# Designing a nanobody against Bordetella Blc

The target is the outer membrane lipoprotein Blc from Bordetella.

Target sequence: MPRHFVCTLLAALGLAGLAHAAPPPKAVAIDPQRYAGKWYEIARLPTPLQRRCVGDVTVEYTVAPQSALHIDNRCRTKHGDVAAMSGLAVPREQAAGAQYRAEFLQPTPDYWIIGLDSEYRWAVVGSPDRKTLWILSRTPQLPASLLEQARQAARAQGYRLDELRYTPQR

Starting nanobody, numbered sequentially rather than by an antibody scheme: QVQLVESGGGLVQPGGSLRLSCAASGFSLNNKLMIWVRQAPGKGPEWIAYIYGDISFIRDDSTKGRFTISRDNAKNTLYLQMTSLKPEDTALYYCARRRRKRRGKLYRGPGTQVTVSS

This is the structural model for those sequences.
Amino acid sequence: MPRHFVCTLLAALGLAGLAHAAPPPKAVAIDPQRYAGKWYEIARLPTPLQRRCVGDVTVEYTVAPQSALHIDNRCRTKHGDVAAMSGLAVPREQAAGAQYRAEFLQPTPDYWIIGLDSEYRWAVVGSPDRKTLWILSRTPQLPASLLEQARQAARAQGYRLDELRYTPQR
Amino acid sequence: QVQLVESGGGLVQPGGSLRLSCAASGFSLNNKLMIWVRQAPGKGPEWIAYIYGDISFIRDDSTKGRFTISRDNAKNTLYLQMTSLKPEDTALYYCARRRRKRRGKLYRGPGTQVTVSS
């Protein structure tokens, strides 16, 4: 039987006031054909998945059957060669917006598109637990005003950007 | 015990064809993400194809249209059909599957050597 904590007293500084669960982020709707193609990583929250990557991080999406996306991740390593990792983004049935389960050979977080520019110039991808986040751009450098829009989209969804790291491109 | 055993490599002239096999035991190939990887001497591994359910993907445009990945569930065997082979295709080829509990680790076979030389 699950035990439930009930938040009932505002006067207490105990767990009731601190036990407020944040709602999950909201994935946005996308047009997969417009979303497909190459994106440059502009920034990310630190992740062990990219420990080998020193820069030039890109992802290419290709539309696959049943509304899935092929994912081709690439980066430059400290040895100067290109590391590549491919997988699938499999849409969650009946999900609101672009919620994907990531299918790679190594465990990866779920992949939700939580922000998207109206002209598809930038996208924000994050895990539902808010521990991972990527800011993606169609160009290797994102103009400052567009970058601020992407950052604000992430903050509006409850992601903390204190540890955001900017990815060297070119 | 999970085991993968590759076969079908060998020496072939440019323009030739080979079909690589990956016999699986200890698990069913059905509903597993399976990949083909190649590794040339002195280079890092290169993921070239994968299959998951009814979805397949050939990673490199230079191999797309020349390579086909497929699965025979009755024989529990994964295939890589290669045609129009080039010297650049020379590598050790192996199949792989993700380990359930270990990040970054793969079940893989010993591989089968493909050498494309005139």

All structures and changes in binding described here are computed, and none has been checked by experiment.

## The CDR1 and CDR2 face and the CDR3 edge

Trial 1 makes three substitutions in the binder: Leu33→Phe, Tyr52→Leu and Arg103→Lys. Leu33 in CDR1 rests on target Phe104, Tyr52 in CDR2 covers target Leu88, Val90 and Glu103, and Arg103 in CDR3 grazes target Pro107. The variant ranks higher and becomes the parent sequence, the baseline for further comparison. Phe33 reaches both Glu103 and Phe104 of the target, Leu52 keeps only target Leu88, and Lys103 has no lasting contact. The larger ring at 33 may take over some of the tyrosine's packing, though no substitution is tested alone.

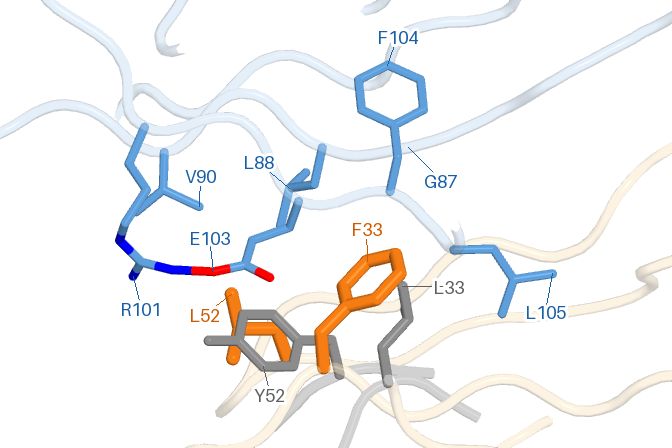
Leu33→Phe and Tyr52→Leu near target Leu88, Glu103 and Phe104, with old side chains gray, new ones orange and target residues blue. Only one of the repeated predictions is pictured each time, with dashes for its possible hydrogen bonds; the description keeps to bonds found in a majority of the models.

Trial 2 introduces Lys101→Arg and Gly104→Asn in CDR3, where neither old residue consistently touches the target. Computed binding goes up, and both are kept. Asn104 lies against target Pro107 and Arg101 brushes it, while the backbone of binder Ser56 loses a hydrogen bond to target His70. Covering the proline is a plausible source of the gain.

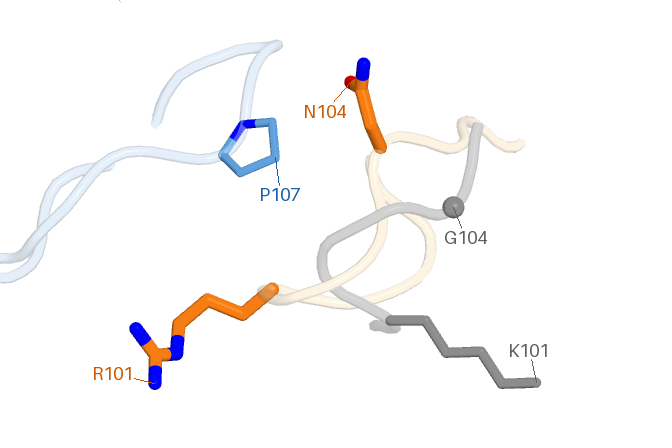
Lys101→Arg and Gly104→Asn near target Pro107, with the old binder overlaid on the new pose.

## The target strands and the Leu105 loop

Trial 3 pairs Ile35→Thr with Tyr50→Gln. Ile35 in CDR1 contacts target Leu105. Tyr50 in CDR2 lies across target His70, Ser86, Gly87 and Leu88, hydrogen bonding to His70 and the Gly87 backbone. The pair is computed to be favorable and enters the parent sequence.

Thr35 still meets target Leu105, and Gln50 hydrogen bonds to target His70 and Ser86. The binder's framework Trp47 gains packing against that histidine and a hydrogen bond to that serine, although Asn104 leaves target Pro107. The smaller side chains may let their neighbors settle closer to the strands.

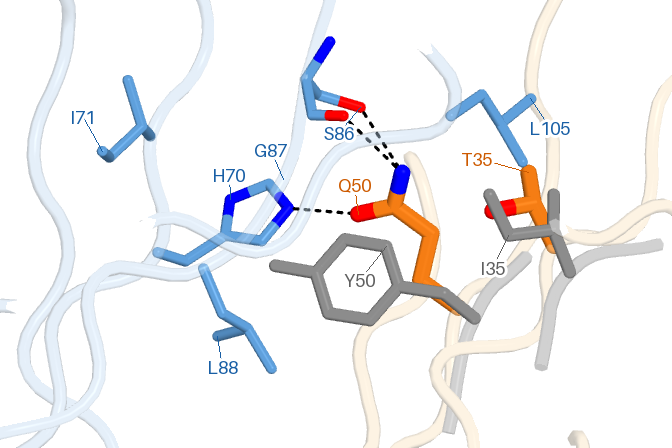
Ile35→Thr and Tyr50→Gln with target His70, Ser86, Gly87, Leu88 and Leu105.

Trial 4 combines Gln50→Met, Phe57→Tyr and Arg100→Lys. Gln50 supplies the hydrogen bonds just described, Phe57 in CDR2 touches target Thr62, Ala64, His70 and Leu88, and Arg100 has no steady partner. The variant ranks lower and is dropped. Met50 packs along the strands without hydrogen bonding, and Tyr57 retains only target Thr62 and His70. Either loss could be responsible.

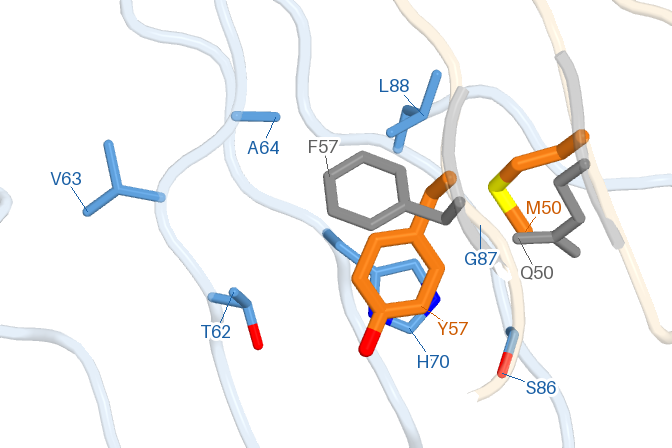
Gln50→Met and Phe57→Tyr with target Thr62, Ala64, His70, Ser86 and Leu88.

Trial 5 tests Asp54→Gln and Arg98→Phe. Asp54 skims target Gln66, while Arg98 in CDR3 runs along the target loop at Leu105, Gln106 and Pro107. The pair is predicted to weaken binding and is not kept. Both new residues touch the same partners as before, so the contacts do not explain the decline.

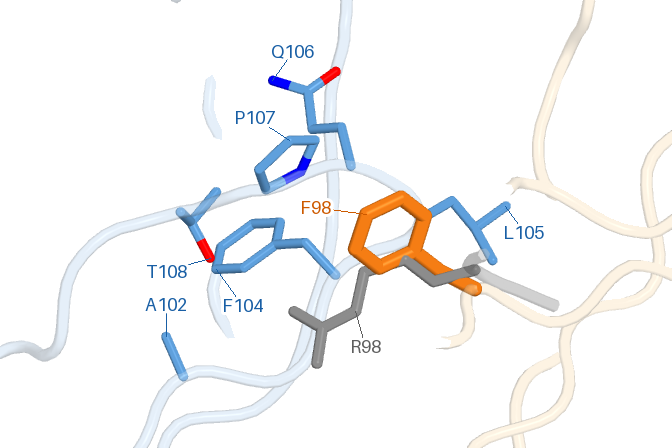
Arg98→Phe beside target Leu105, Gln106 and Pro107.

Trial 6 restores two starting residues through Phe33→Leu and Gln50→Tyr. In the parent sequence, Phe33 spans target Gly87, Leu88, Glu103 and Phe104, and Gln50 bonds to target His70 and Ser86. Computed binding goes down sharply, and the parent sequence stands. Leu33 reaches only target Glu103 and Phe104, while Tyr50 meets target His70 and Leu88 without hydrogen bonds. Shorter reach at 33 and lost polar contacts at 50 may both contribute.

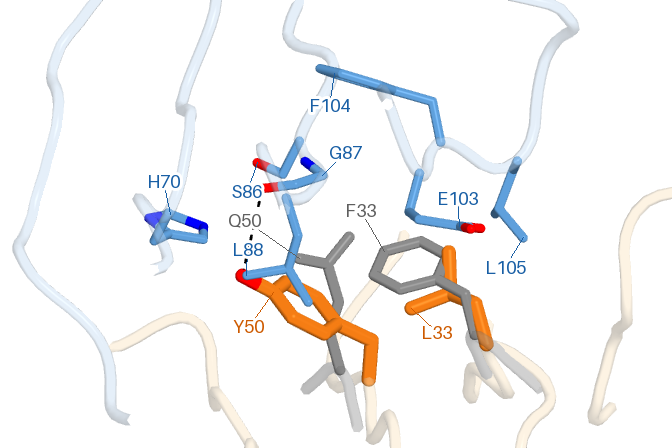
Phe33→Leu and Gln50→Tyr with target His70, Ser86, Leu88, Glu103 and Phe104.

## The CDR2 rim and its neighbors

Trial 7 makes Thr35→Asn and Arg59→Ser. Thr35 touches target Leu105, and Arg59 in CDR2 sits near another positive charge, target Arg74. The ranking is essentially unchanged, and neither is adopted. Asn35 keeps the leucine contact, while Ser59 has no stable partner. Removing the apparent repulsion brings no net benefit in this pairing.

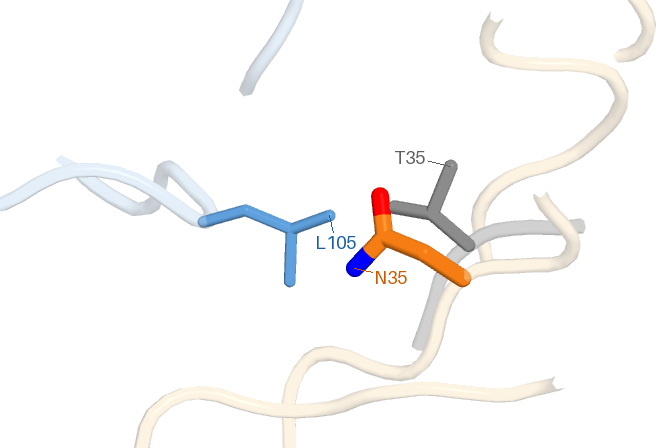
Thr35→Asn next to target Leu105.

In trial 8, Ile55→Glu accompanies Arg59→Ala. Ile55 in CDR2 rests against target Pro65 and Leu88, and Arg59 faces target Arg74. The combination is computed to be strongly unfavorable and is discarded. Glu55 loses target Leu88. The Ala59 backbone hydrogen bonds to target Arg74, but binder Asp61 loses its salt bridge to that arginine. A carboxylate probably suits the nonpolar patch poorly, though the broken bridge may also matter.

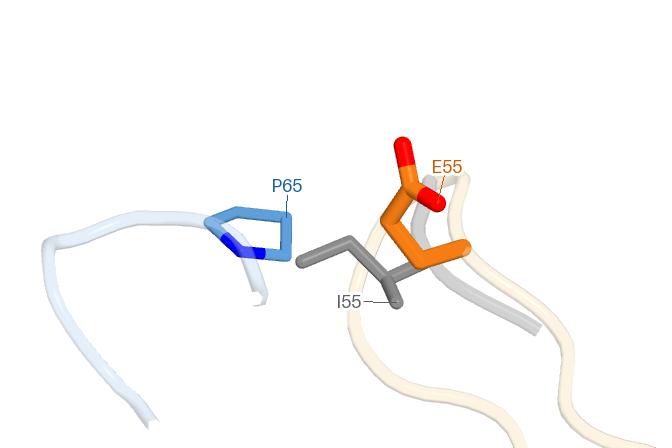
Ile55→Glu near target Pro65, with the old binder overlaid on the new pose.

Trial 9 applies Arg59→Glu near target Arg74 and Arg98→Tyr where the arginine lines the target's Leu105 loop. This design ranks lower, leaving the parent sequence in place. Glu59 hydrogen bonds to target His70 and Ser86, and Tyr98 retains the loop contacts. Binder Trp47, however, loses its packing with target His70 and its bond to Ser86, so the new bonds may merely displace existing interactions.

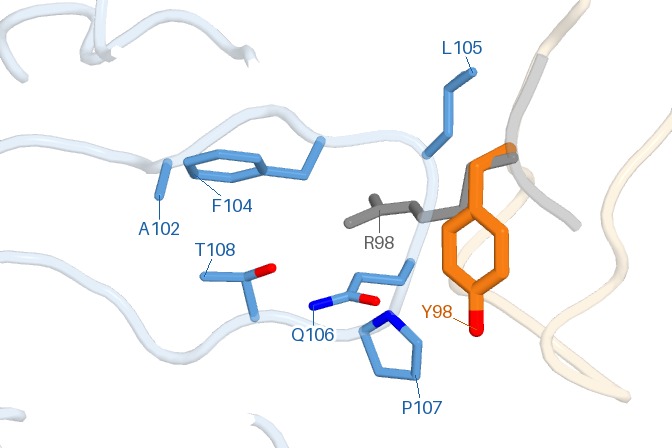
Arg98→Tyr beside target Leu105, Gln106 and Pro107.

## Packing around target Leu88, Phe104 and Leu105

Trial 10 brings Phe33→His and Arg100→Gly. Phe33 bridges the target strand at Gly87 and Leu88 to Glu103 and Phe104, whereas Arg100 makes no persistent contact. Computed binding goes down, and the pair is set aside. His33 holds only target Glu103 and Phe104, and binder Gln50 loses its bonds to target His70 and the Ser86 backbone. A smaller, more polar ring may fill this site less well, and glycine could also loosen CDR3.

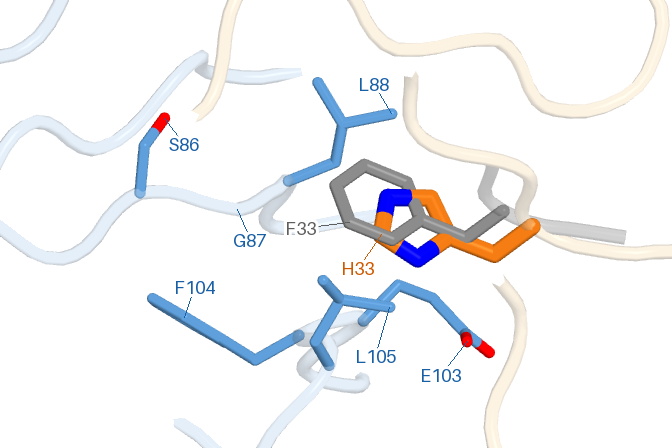
Phe33→His with target Gly87, Leu88, Glu103 and Phe104.

Trial 11 uses Arg59→Gln and Arg98→Met, again replacing the arginines near target Arg74 and the Leu105 loop. The result is computed to be unfavorable and is not retained. Gln59 just reaches target Asp72, and Met98 preserves the loop packing. As in trial 9, binder Trp47 loses its contact with target His70 and its bond to Ser86, a possible shared cause.

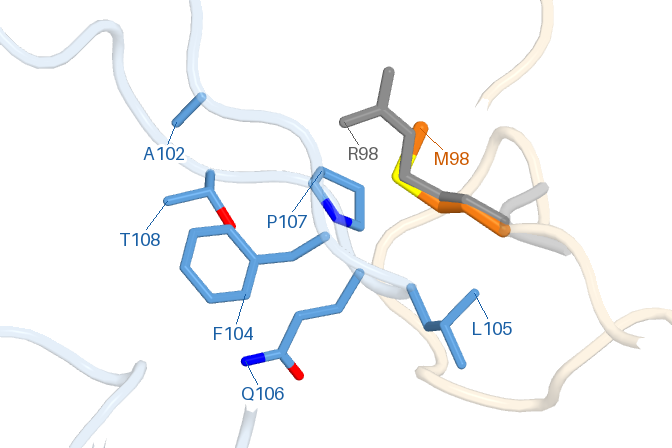
Arg98→Met beside target Leu105, Gln106 and Pro107.

Trial 12 combines Phe33→Ile, Phe57→Met and Arg98→Leu. Both old rings touch target Leu88, with Phe33 extending to target Phe104 and Phe57 to target His70, while Arg98 follows the loop. The variant ranks far lower and is rejected. No reliable bound arrangement emerges, so new contacts cannot be assigned. Changing three broadly packed residues together may remove too much support.

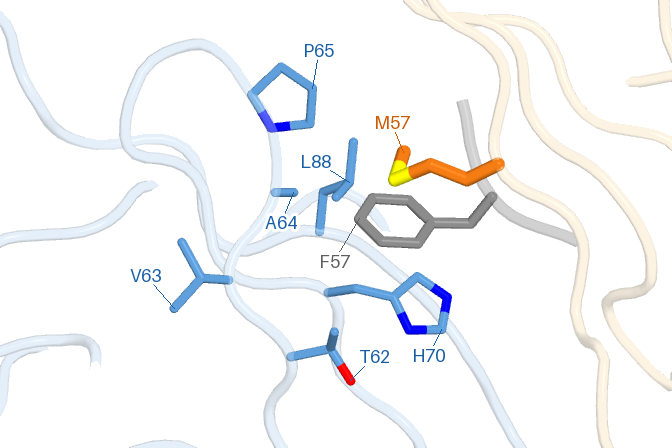
Phe57→Met with target Thr62, Ala64, His70 and Leu88.

Trial 13 introduces Ile55→Pro, Arg59→His and Arg97→Ile. Ile55 contacts target Pro65 and Leu88, Arg59 neighbors target Arg74, and Arg97 grazes target Leu105. The set is predicted to weaken binding greatly and is dropped. The binder shifts, Pro55 and Ile97 have no lasting contacts, and His59 only brushes target His70. Binder Trp47 and Gln50 both lose hydrogen bonds to target Ser86. Proline may distort CDR2, but its effect is not isolated.

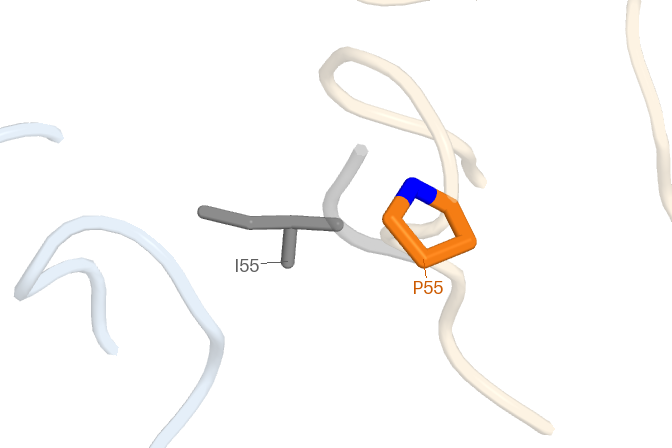
Ile55→Pro, with the old binder overlaid on the new pose and no target residue near enough to draw.

Trial 14 tests Phe33→Gly and Asp54→Ser, replacing the ring between target Leu88 and Phe104 and a residue that skims target Gln66. Computed binding falls steeply, and neither is kept. The complex is too uncertain to read contacts from. Since glycine has no side chain, a gap at position 33 is a likely explanation.

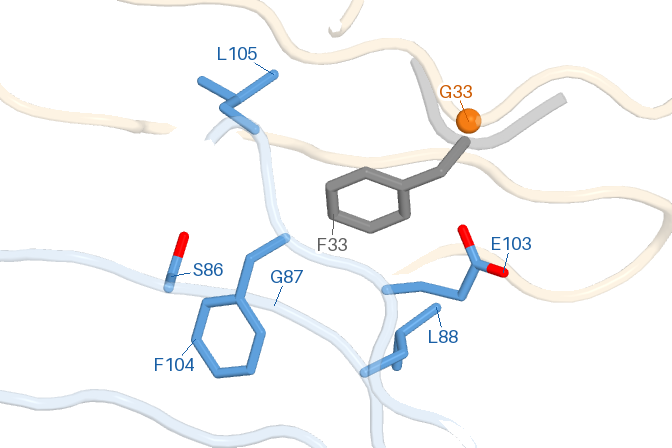
Phe33→Gly with target Gly87, Leu88, Glu103 and Phe104.

Trial 15 makes Thr35→Val and Ala96→Lys, at two binder positions that touch target Leu105. It ranks lower, so the parent sequence stays. Both new residues still meet that leucine, but binder Leu52, Ile55 and Phe57 lose target Leu88, Pro65 and Ala64, respectively. Fitting a long, charged lysine where alanine sat may disturb packing as far away as CDR2.

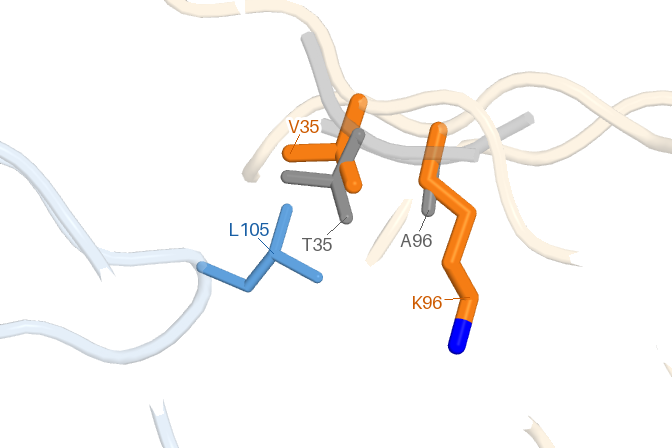
Thr35→Val and Ala96→Lys around target Leu105.

## The strand carrying target His70

Trial 16 pairs Gln50→Tyr with Phe57→Lys. Gln50 hydrogen bonds to target His70 and Ser86, and Phe57 covers target Thr62, Ala64, His70 and Leu88. The pair is predicted to strengthen binding and is carried forward.

Tyr50 regains its original broad packing and its hydrogen bonds to target His70 and the Gly87 backbone. Lys57 lies against target His70 and forms a salt bridge with target Asp72. Binder Arg98 gains a bond to the target Phe104 backbone, and Arg59 is no longer close to target Arg74. The new charge pair plausibly helps. Tyr50 also appears in the much lower ranked trial 6, alongside Leu33 and Phe57, which suggests that its value depends on its neighbors.

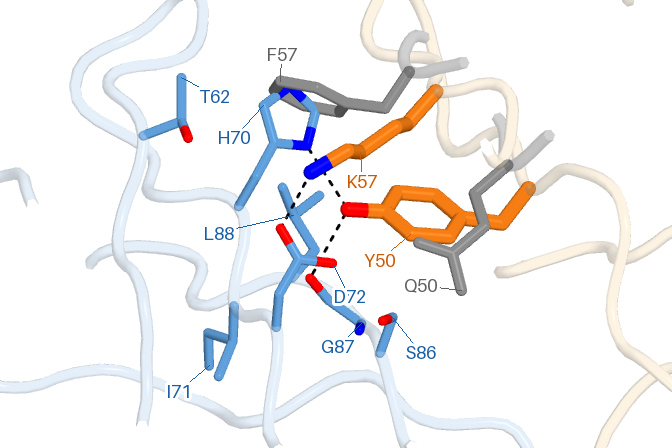
Gln50→Tyr and Phe57→Lys with target His70, Asp72, Ser86, Gly87 and Leu88.

## The interface as a whole

The design from trial 16 is the best overall, ranking far above the start with a confidently predicted interface. It carries Leu33→Phe, Ile35→Thr, Tyr52→Leu, Phe57→Lys, Lys101→Arg, Arg103→Lys and Gly104→Asn.

Final sequence: QVQLVESGGGLVQPGGSLRLSCAASGFSLNNKFMTWVRQAPGKGPEWIAYILGDISKIRDDSTKGRFTISRDNAKNTLYLQMTSLKPEDTALYYCARRRRRRKNKLYRGPGTQVTVSS

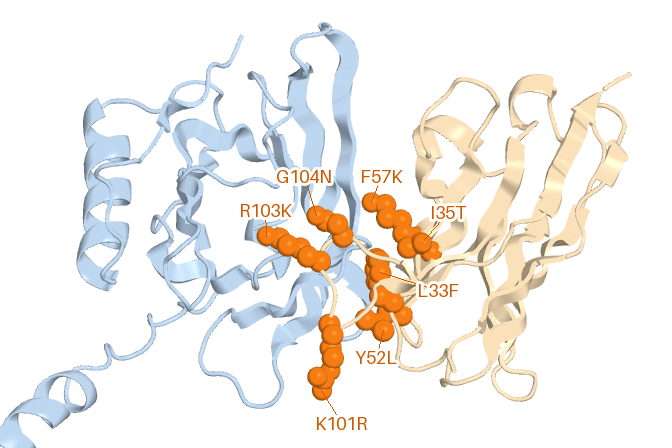
The whole complex, with the target pale blue, the binder pale orange and side chains that differ from the start as orange spheres.

On the target's strands, the predictions favor a mix of packing and polar contacts: binder Tyr50 hydrogen bonding to target His70, Lys57 pairing with target Asp72, and nonpolar Leu52 and Ile55 covering target Leu88, with Trp47 against target Ser86. Toward the target loop, they favor the large hydrophobic ring of binder Phe33 on target Phe104, compact Thr35 and nonpolar Leu106 on target Leu105, and Arg98 lying along the loop and bonding to its backbone.

The predictions disfavor designs with a smaller residue at binder position 33, glutamate or proline at 55, lysine at 96, or an aromatic or aliphatic replacement for Arg98. Each of these changes comes with other substitutions, so the patterns repeated at positions 33 and 98 are the firmest guides.